Reading the interface between a nanobody and a SnoaL-like protein

A leucine sits in a surface loop of the target, a SnoaL-like domain-containing protein from Paracoccaceae, just after a proline and a glycine. The site runs from this loop into a helix rich in glutamate. The binder is a nanobody, numbered sequentially rather than by an antibody scheme. All structures and outcomes here come from computation, and none has been measured.

Target: MSRLSMIDAWLNDVWGEGRLDRIDSLFATEAQANGLMPGLELRPEEFRELVPALRVHLRDIKITVLRHCETEDWLWTLLQIDGTAAQSGHHVCFNGQLAMRFEGDRIAEAYNNYDVIALFEEIELLPRDTIALCLSGESLA

Starting nanobody: QVQLVESGGALVQPGGSLRLSCAASGFTRSPSAMRWYRQAPGKEREWVAGMIVPIDLRSYEDSVKGRFTISRDDARNTVYLQMNSLKPEDTAVYYCNVFNGRSYWGQGTQVTVSS

In silico complex, binder last:
């Protein structure tokens, strides 16, 4: 199974199906996930506890790999994330990127960049047009 | 200047309990993560427990789950590790780690579980 096929299945097993047992099987012992919380590197054990926290807000998560590039031990993916807002029932769609360095068949480090402002606007935890308000100099704090 | 001071390590009998403390000072804002690691003689340092501070997300290594509890006193800027039902395998130097843009480490406190 290619690294791409493995990651595609893994993302949907973990996020879509809530298969937390899949997290430990993919990460190297000292692996860290970056970019999920500002400035914070998450250990696999911490990531395992973070997944349910998101799934409370977003149901029926499906992750689609739109593009990818693999060079040496790195795999980069451009992702589309679809789901259903738990409170409103409305469809949510946003994009993200995930870069991973492998040691053998395991992830040694991961870097996430998702459009979390779009997500939080769509699930109504941030006001609409948050970026435009901030660019105009308006403080939302 | 950031400083981390661990305390509470001791010699205890199997089945006993200890509470480790890590007093943090010199931080201008709340840490992003507070974690405990341990290193037994001849072994690699291993993660034991952690807390993602802004969302109070607590997690534990499988071998200590149900026996150890990580907690924090916001007012005193101190993180704790309550260790119950201690086993000889828990013998190690325990290190506090705080992440706030970078990692900071304490000097460690020795825990010995022996008859």
């Amino acid at each position: 199974m290619s690294r791409l096929s493995m990651i595609d299945a893994w993302l949907n097993d973990v996020w879509g199906e809530g298969r937390l047992d899949r997290i430990d099987s993919l990460f190297a012992t000292e692996a860290q996930a970056n970019g999920l919380m500002p400035g914070l590197e998450l250990r696999p054990e911490e990531f395992r506890e973070l997944v349910p926290a998101l799934r409370v807000h977003l149901r029926d998560i499906k992750i689609t790999v739109l593009r990818h590039c693999e060079t040496e031990d790195w795999l980069w993916t451009l992702l589309q994330i679809d789901g259903t807002a738990a409170q409103s029932g409305h469809h949510v769609c946003f994009n993200g990127q995930l870069a991973m360095r492998f040691e053998g068949d395991r992830i040694a480090e991961a870097y996430n960049n998702y459009d979390v402002i779009a997500l939080f606007e769509e699930i109504e935890l941030l006001p609409r047009d948050t970026i435009a308000l901030c660019l105009s100099g308006e403080s939302l704090a | 200047q950031v400083q981390l001071v661990e305390s509470g390590g001791a010699l205890v009998q199997p089945g006993g309990s200890l509470r480790l403390s890590c007093a943090a000072s010199g931080f201008t804002r709340s840490p992003s993560a507070m974690r405990w690691y341990r290193q037994a003689p001849g072994k690699e340092r291993e993660w034991v427990a952690g807390m993602i501070v802004p969302i109070d997300l607590r997690s534990y290594e499988d071998s200590v789950k149900g026996r150890f509890t990580i907690s924090r006193d916001d007012a005193r800027n101190t993180v704790y590790l309550q260790m119950n039902s201690l086993k000889p395998e828990d013998t190690a130097v325990y290190y506090c780690n705080v992440f706030n843009g970078r990692s900071y480490w304490g000097q460690g406190t020795q825990v010995t579980v022996s008859s």

Each variant mutates the parent, the best design so far, and is compared with it. Residues belong to the nanobody unless marked as the target's.

S59D changes a CDR2 serine that rests against target E46. The predicted loss is large, and no reliable binding pose emerges. A carboxylate this close to the helix's glutamates is probably repelled.

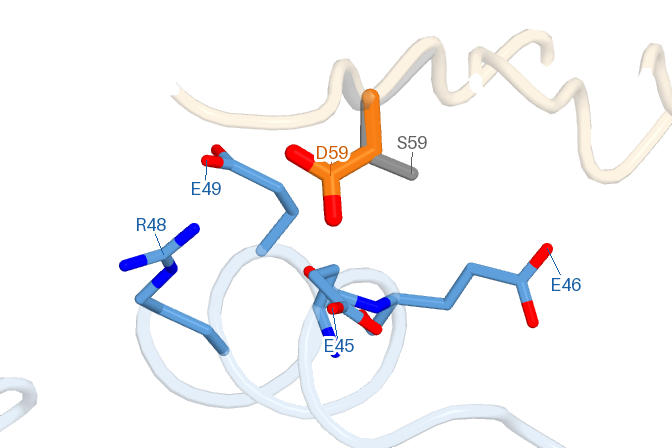
S59D laid onto the parent's pose near target E45, E46, R48 and E49, with the old side chain gray, the new one orange and target residues blue. In every panel, a dashed line is a polar contact in that particular model; the text follows the consensus of the predictions, so the two can differ.

R58L and F99Y come together. R58 grazes target E49, while F99, in CDR3, lies against target G39 and L40. The prediction is essentially unchanged, so the parent stays. Y99 keeps that packing and hydrogen-bonds to the G39 backbone, with no evident net benefit.

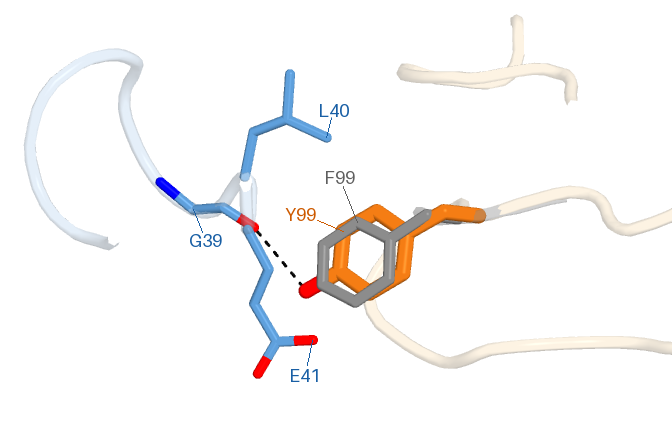
F99Y beside target G39, L40 and E41.

A33I and I52Y enlarge two residues that contact target L40, with I52 also reaching target L42. A large predicted loss follows, with no dependable pose. The added bulk may crowd the loop, though either mutation could be responsible.

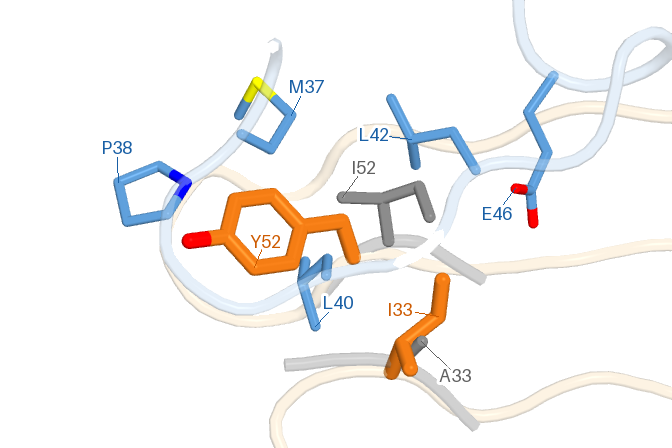
I52Y and A33I near target M37, P38, L40, L42 and E46.

I52R puts a charge where isoleucine meets target L40 and L42. This brings a large predicted loss and no credible pose. Although the site is acidic overall, this patch is hydrophobic and probably cannot repay the cost of stripping water from arginine.

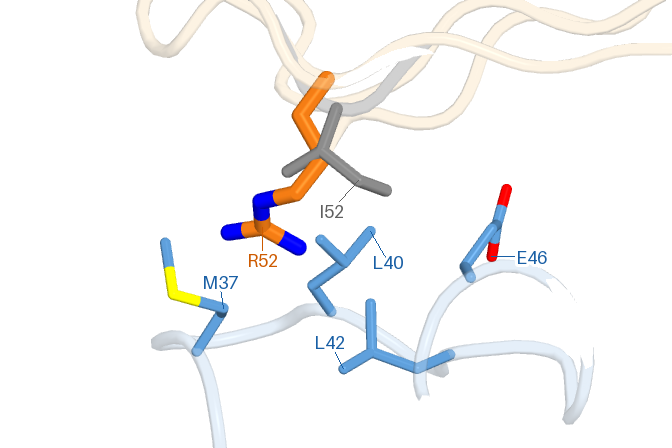
I52R laid onto the parent's pose near target M37, L40, L42 and E46.

S32I replaces a CDR1 serine that brushes target L40, and I52L reshapes the side chain against target L40 and L42. The pair gives a predicted gain and becomes the parent. I32 still only brushes L40, L52 packs on L42, and framework W47 picks up target E46. These small shifts do not reveal which mutation helps.

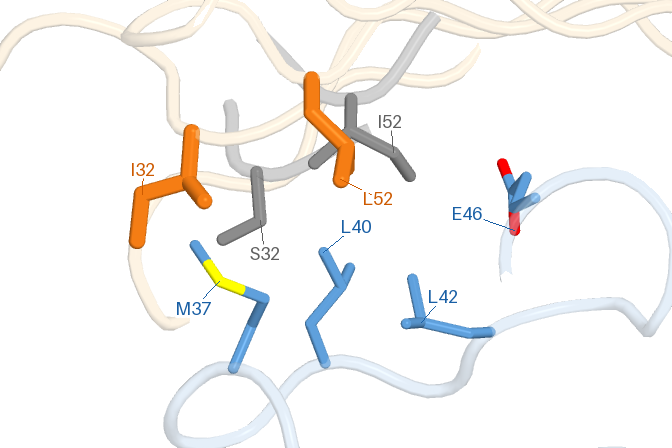
I52L and S32I near target M37, L40, L42 and E46.

F99L removes the ring covering target G39 and L40. The result is a large predicted loss, without a trustworthy pose. Leucine offers neither a broad flat face nor a hydrogen-bonding group, so it may have no good way to hold this stretch of backbone.

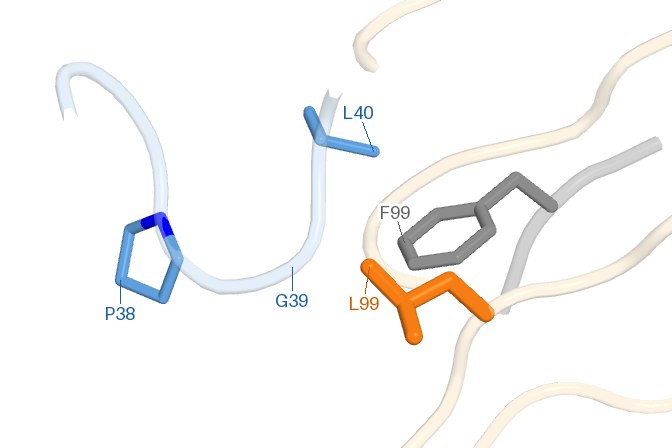
F99L beside target P38, G39 and L40.

F99Q changes the same ring over target G39 and L40, alongside G101Q at a glycine with no steady contact. A predicted gain makes this the parent. Q99 packs on target L40 and E41 and hydrogen-bonds to the E41 backbone, while Q101 skims G39. I32 and L52 now pack on L40 as A33 lets go, and D62 is no longer near the like charge of target D24. An amide plausibly suits exposed backbone, but the credit belongs to the pair.

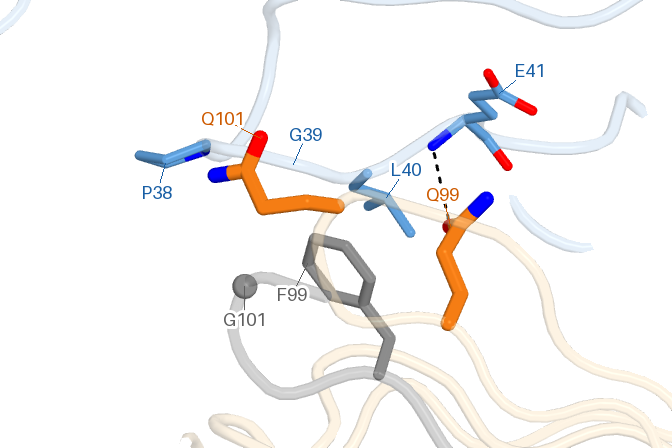
F99Q and G101Q near target P38, G39, L40 and E41.

S59Y enlarges the serine now touching target E46 and E49. It produces a large predicted loss. Tyrosine adds packing on target E45 and a hydrogen bond to E46, yet W47 loses target R43, L52 trades target L42 for other contacts, and L57 loses target L50. The ring seems to make its contacts by displacing its neighbours.

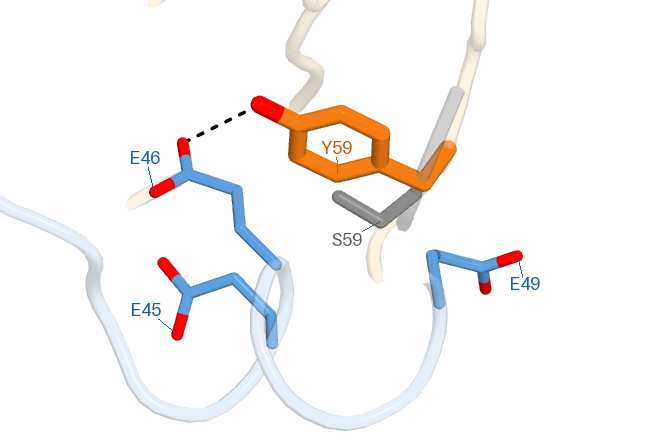
S59Y against target E45, E46 and E49.

I32L alters a residue lying on target M37 and L40, and S59A trims the serine beside target E46 and E49. Neither gain nor loss is predicted, and the parent stands. L32 meets G39 and L40, and A59 keeps E46. Position 59 appears to need smallness more than a hydroxyl.

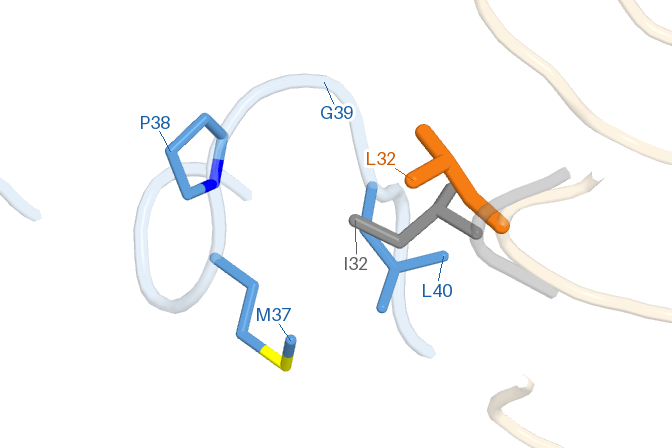
I32L near target M37, P38, G39 and L40.

I32M and L52P replace residues that share target L40 and also touch target M37 and L42, respectively. Together they give a predicted loss. M32 has no steady contact, and P52 sits on L42 and target E46. Both positions give up L40, a likely cost despite new contacts from V53 and Q101.

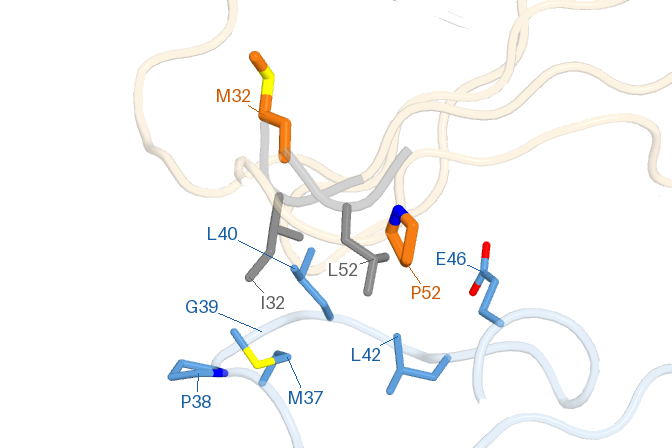
L52P and I32M near target M37, P38, G39, L40, L42 and E46.

G50D changes a glycine just within reach of target E46, and L57K a leucine resting on target E49 and L50. The predicted loss is large, and the pose becomes uncertain. Aspartate may repel E46 in a tight space, while lysine may serve L50 poorly; the two effects cannot be separated.

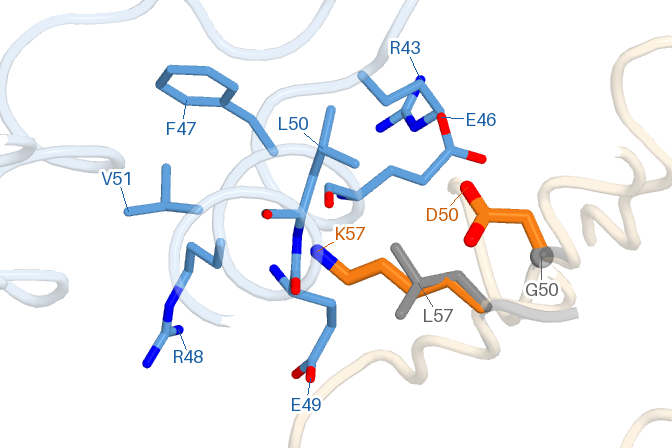
L57K and G50D laid onto the parent's pose near target R43 and E46 through V51.

L52I returns the residue on target L40 and L42 to its starting identity. This yields a predicted gain and is carried forward. I52 packs on L40, so added contacts are not the explanation; its branching may simply fit better. The result also hints that S32I drove the earlier paired gain, although the background has changed.

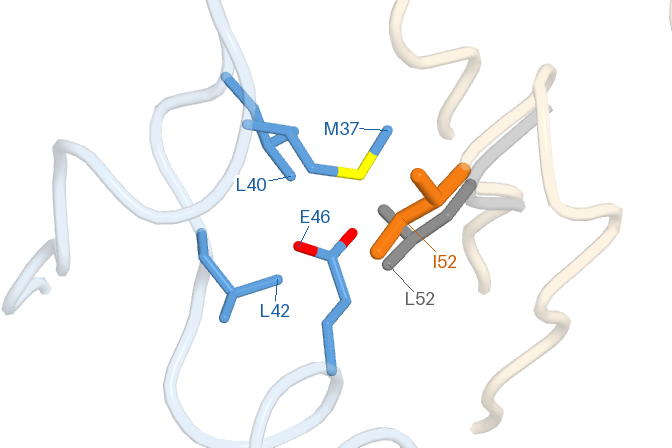
L52I near target M37, L40, L42 and E46.

R58L, now alone, swaps the arginine at the edge of target E49. The prediction holds level, and the parent is kept. Leucine makes the same marginal contact, suggesting that the charge contributes little.

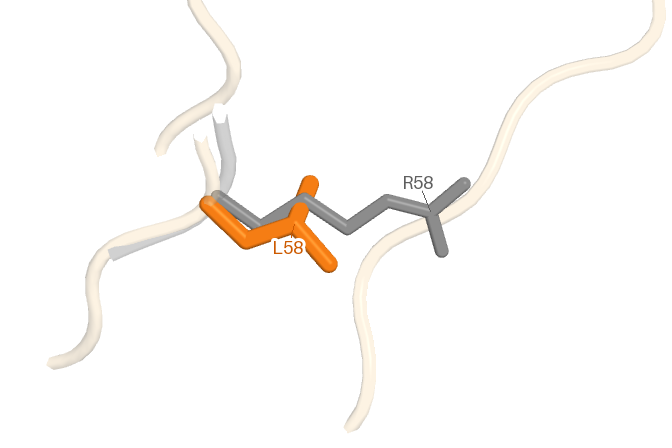
R58L, with no target residue close enough to draw.

R29S changes a residue without steady contact, and Q99Y replaces the glutamine that packs on target L40 and bonds to the backbone of target E41. A large loss is predicted. S29 stays clear, Y99 bonds to target G39 instead, and P54 leaves target M37. Losing E41 is the likelier cause, though R29S is not tested alone. Tyrosine can apparently match phenylalanine here without matching glutamine.

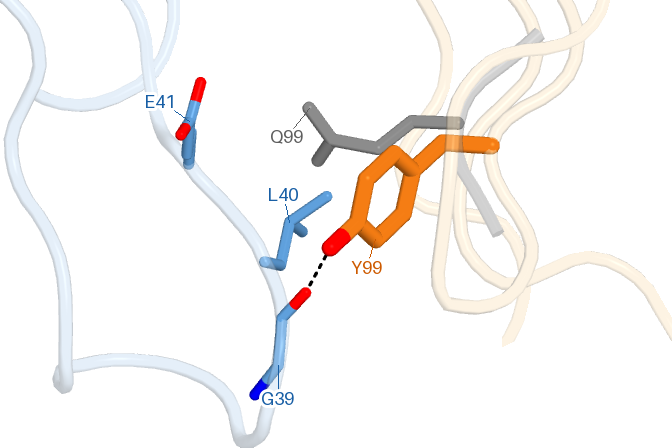
Q99Y beside target G39, L40 and E41.

G50A adds a methyl group near target E46, while L57A shortens the leucine on target E49 and L50. The variant shows a large predicted loss. A50 packs on E46 and W47 hydrogen-bonds to it, but A57 reaches only E49. Uncovering L50 may be the cost, or position 50 may have no room to spare.

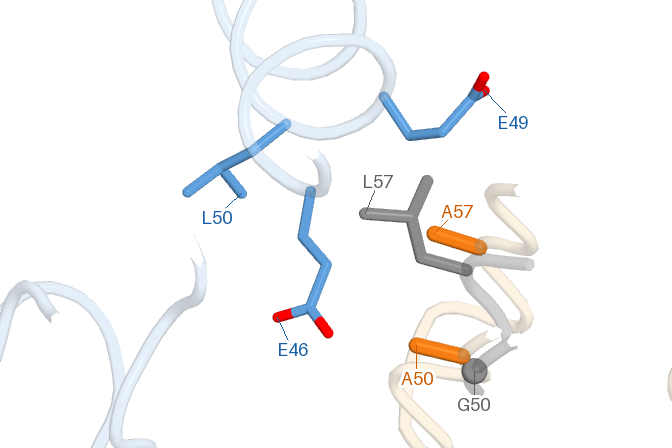
L57A and G50A near target E46, E49 and L50.

I52R changes the isoleucine on target L40, and Q101I the glutamine skimming target G39. The outcome is a large predicted loss with no convincing pose. Arginine alone did the same in an earlier parent, so little can be learned about I101.

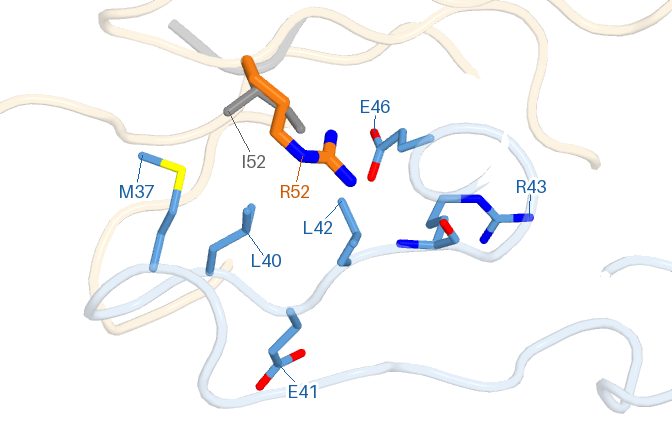
I52R laid onto the parent's pose near target M37, L40, E41, L42, R43 and E46.

I32Y puts a ring where isoleucine packs on target L40. It earns a predicted gain and becomes the parent. Y32 itself hardly meets L40, but P31 now lies against target M37, P38 and L40, while P54 leaves M37. The benefit looks indirect, with tyrosine perhaps setting CDR1 so that proline meets this nonpolar patch.

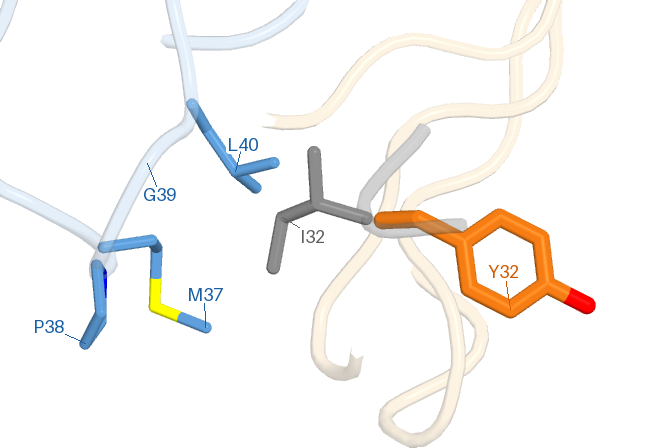
I32Y near target M37, P38, G39 and L40.

Y32M replaces that tyrosine at the fringe of target L40. This time the prediction is a large loss. M32 packs on target M37 and L40, and P54 regains M37, but P31 loses its hold on the loop. That supports the idea that placing P31 matters more than direct contact from position 32.

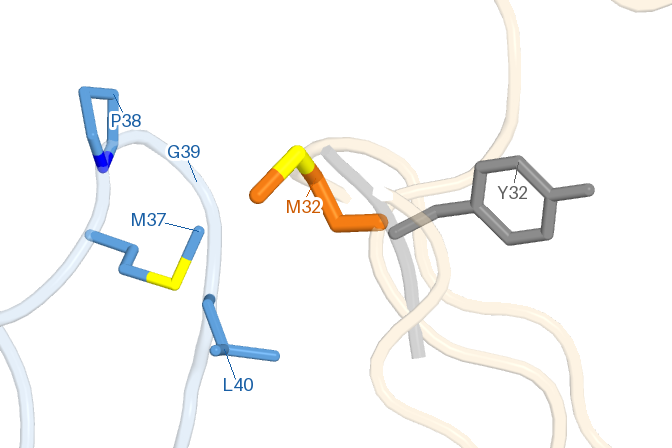
Y32M near target M37, P38, G39 and L40.

The best design is the parent made by I32Y. It differs from the start by S32Y, F99Q and G101Q, a large predicted gain overall, and its interface is modelled with confidence.

Final nanobody: QVQLVESGGALVQPGGSLRLSCAASGFTRSPYAMRWYRQAPGKEREWVAGMIVPIDLRSYEDSVKGRFTISRDDARNTVYLQMNSLKPEDTAVYYCNVQNQRSYWGQGTQVTVSS

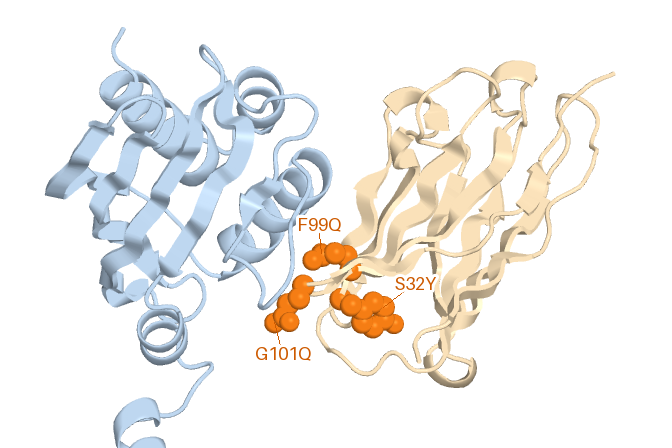
The final complex, with the target pale blue, the nanobody pale orange and the side chains that differ from the start as orange spheres.

The predictions favor a binder that covers the target loop's nonpolar side chains and hydrogen-bonds to its backbone. P31 covers target M37, P38 and L40, apparently helped by tyrosine at 32, and a branched aliphatic residue at 52, preferably isoleucine, covers target L40 and L42. Q99, N100 and Q101 bond to the backbone at target P38, G39 and E41, with glutamine the preferred residue at 99.

Along the target's helix, the predictions favor keeping leucine at 57 against L50, glycine at 50, and a small neutral residue at 59. R35, which forms a salt bridge with target E46, and W47, which packs on target R43 and E45, also carry the modelled interface, though neither is mutated. Position 58 seems tolerant.

The changes to avoid are acid or bulk at 59, arginine at 52, leucine at 99 and methionine at 32. Extra contacts from one side chain bring no predicted gain in these variants when they cost its neighbours their packing.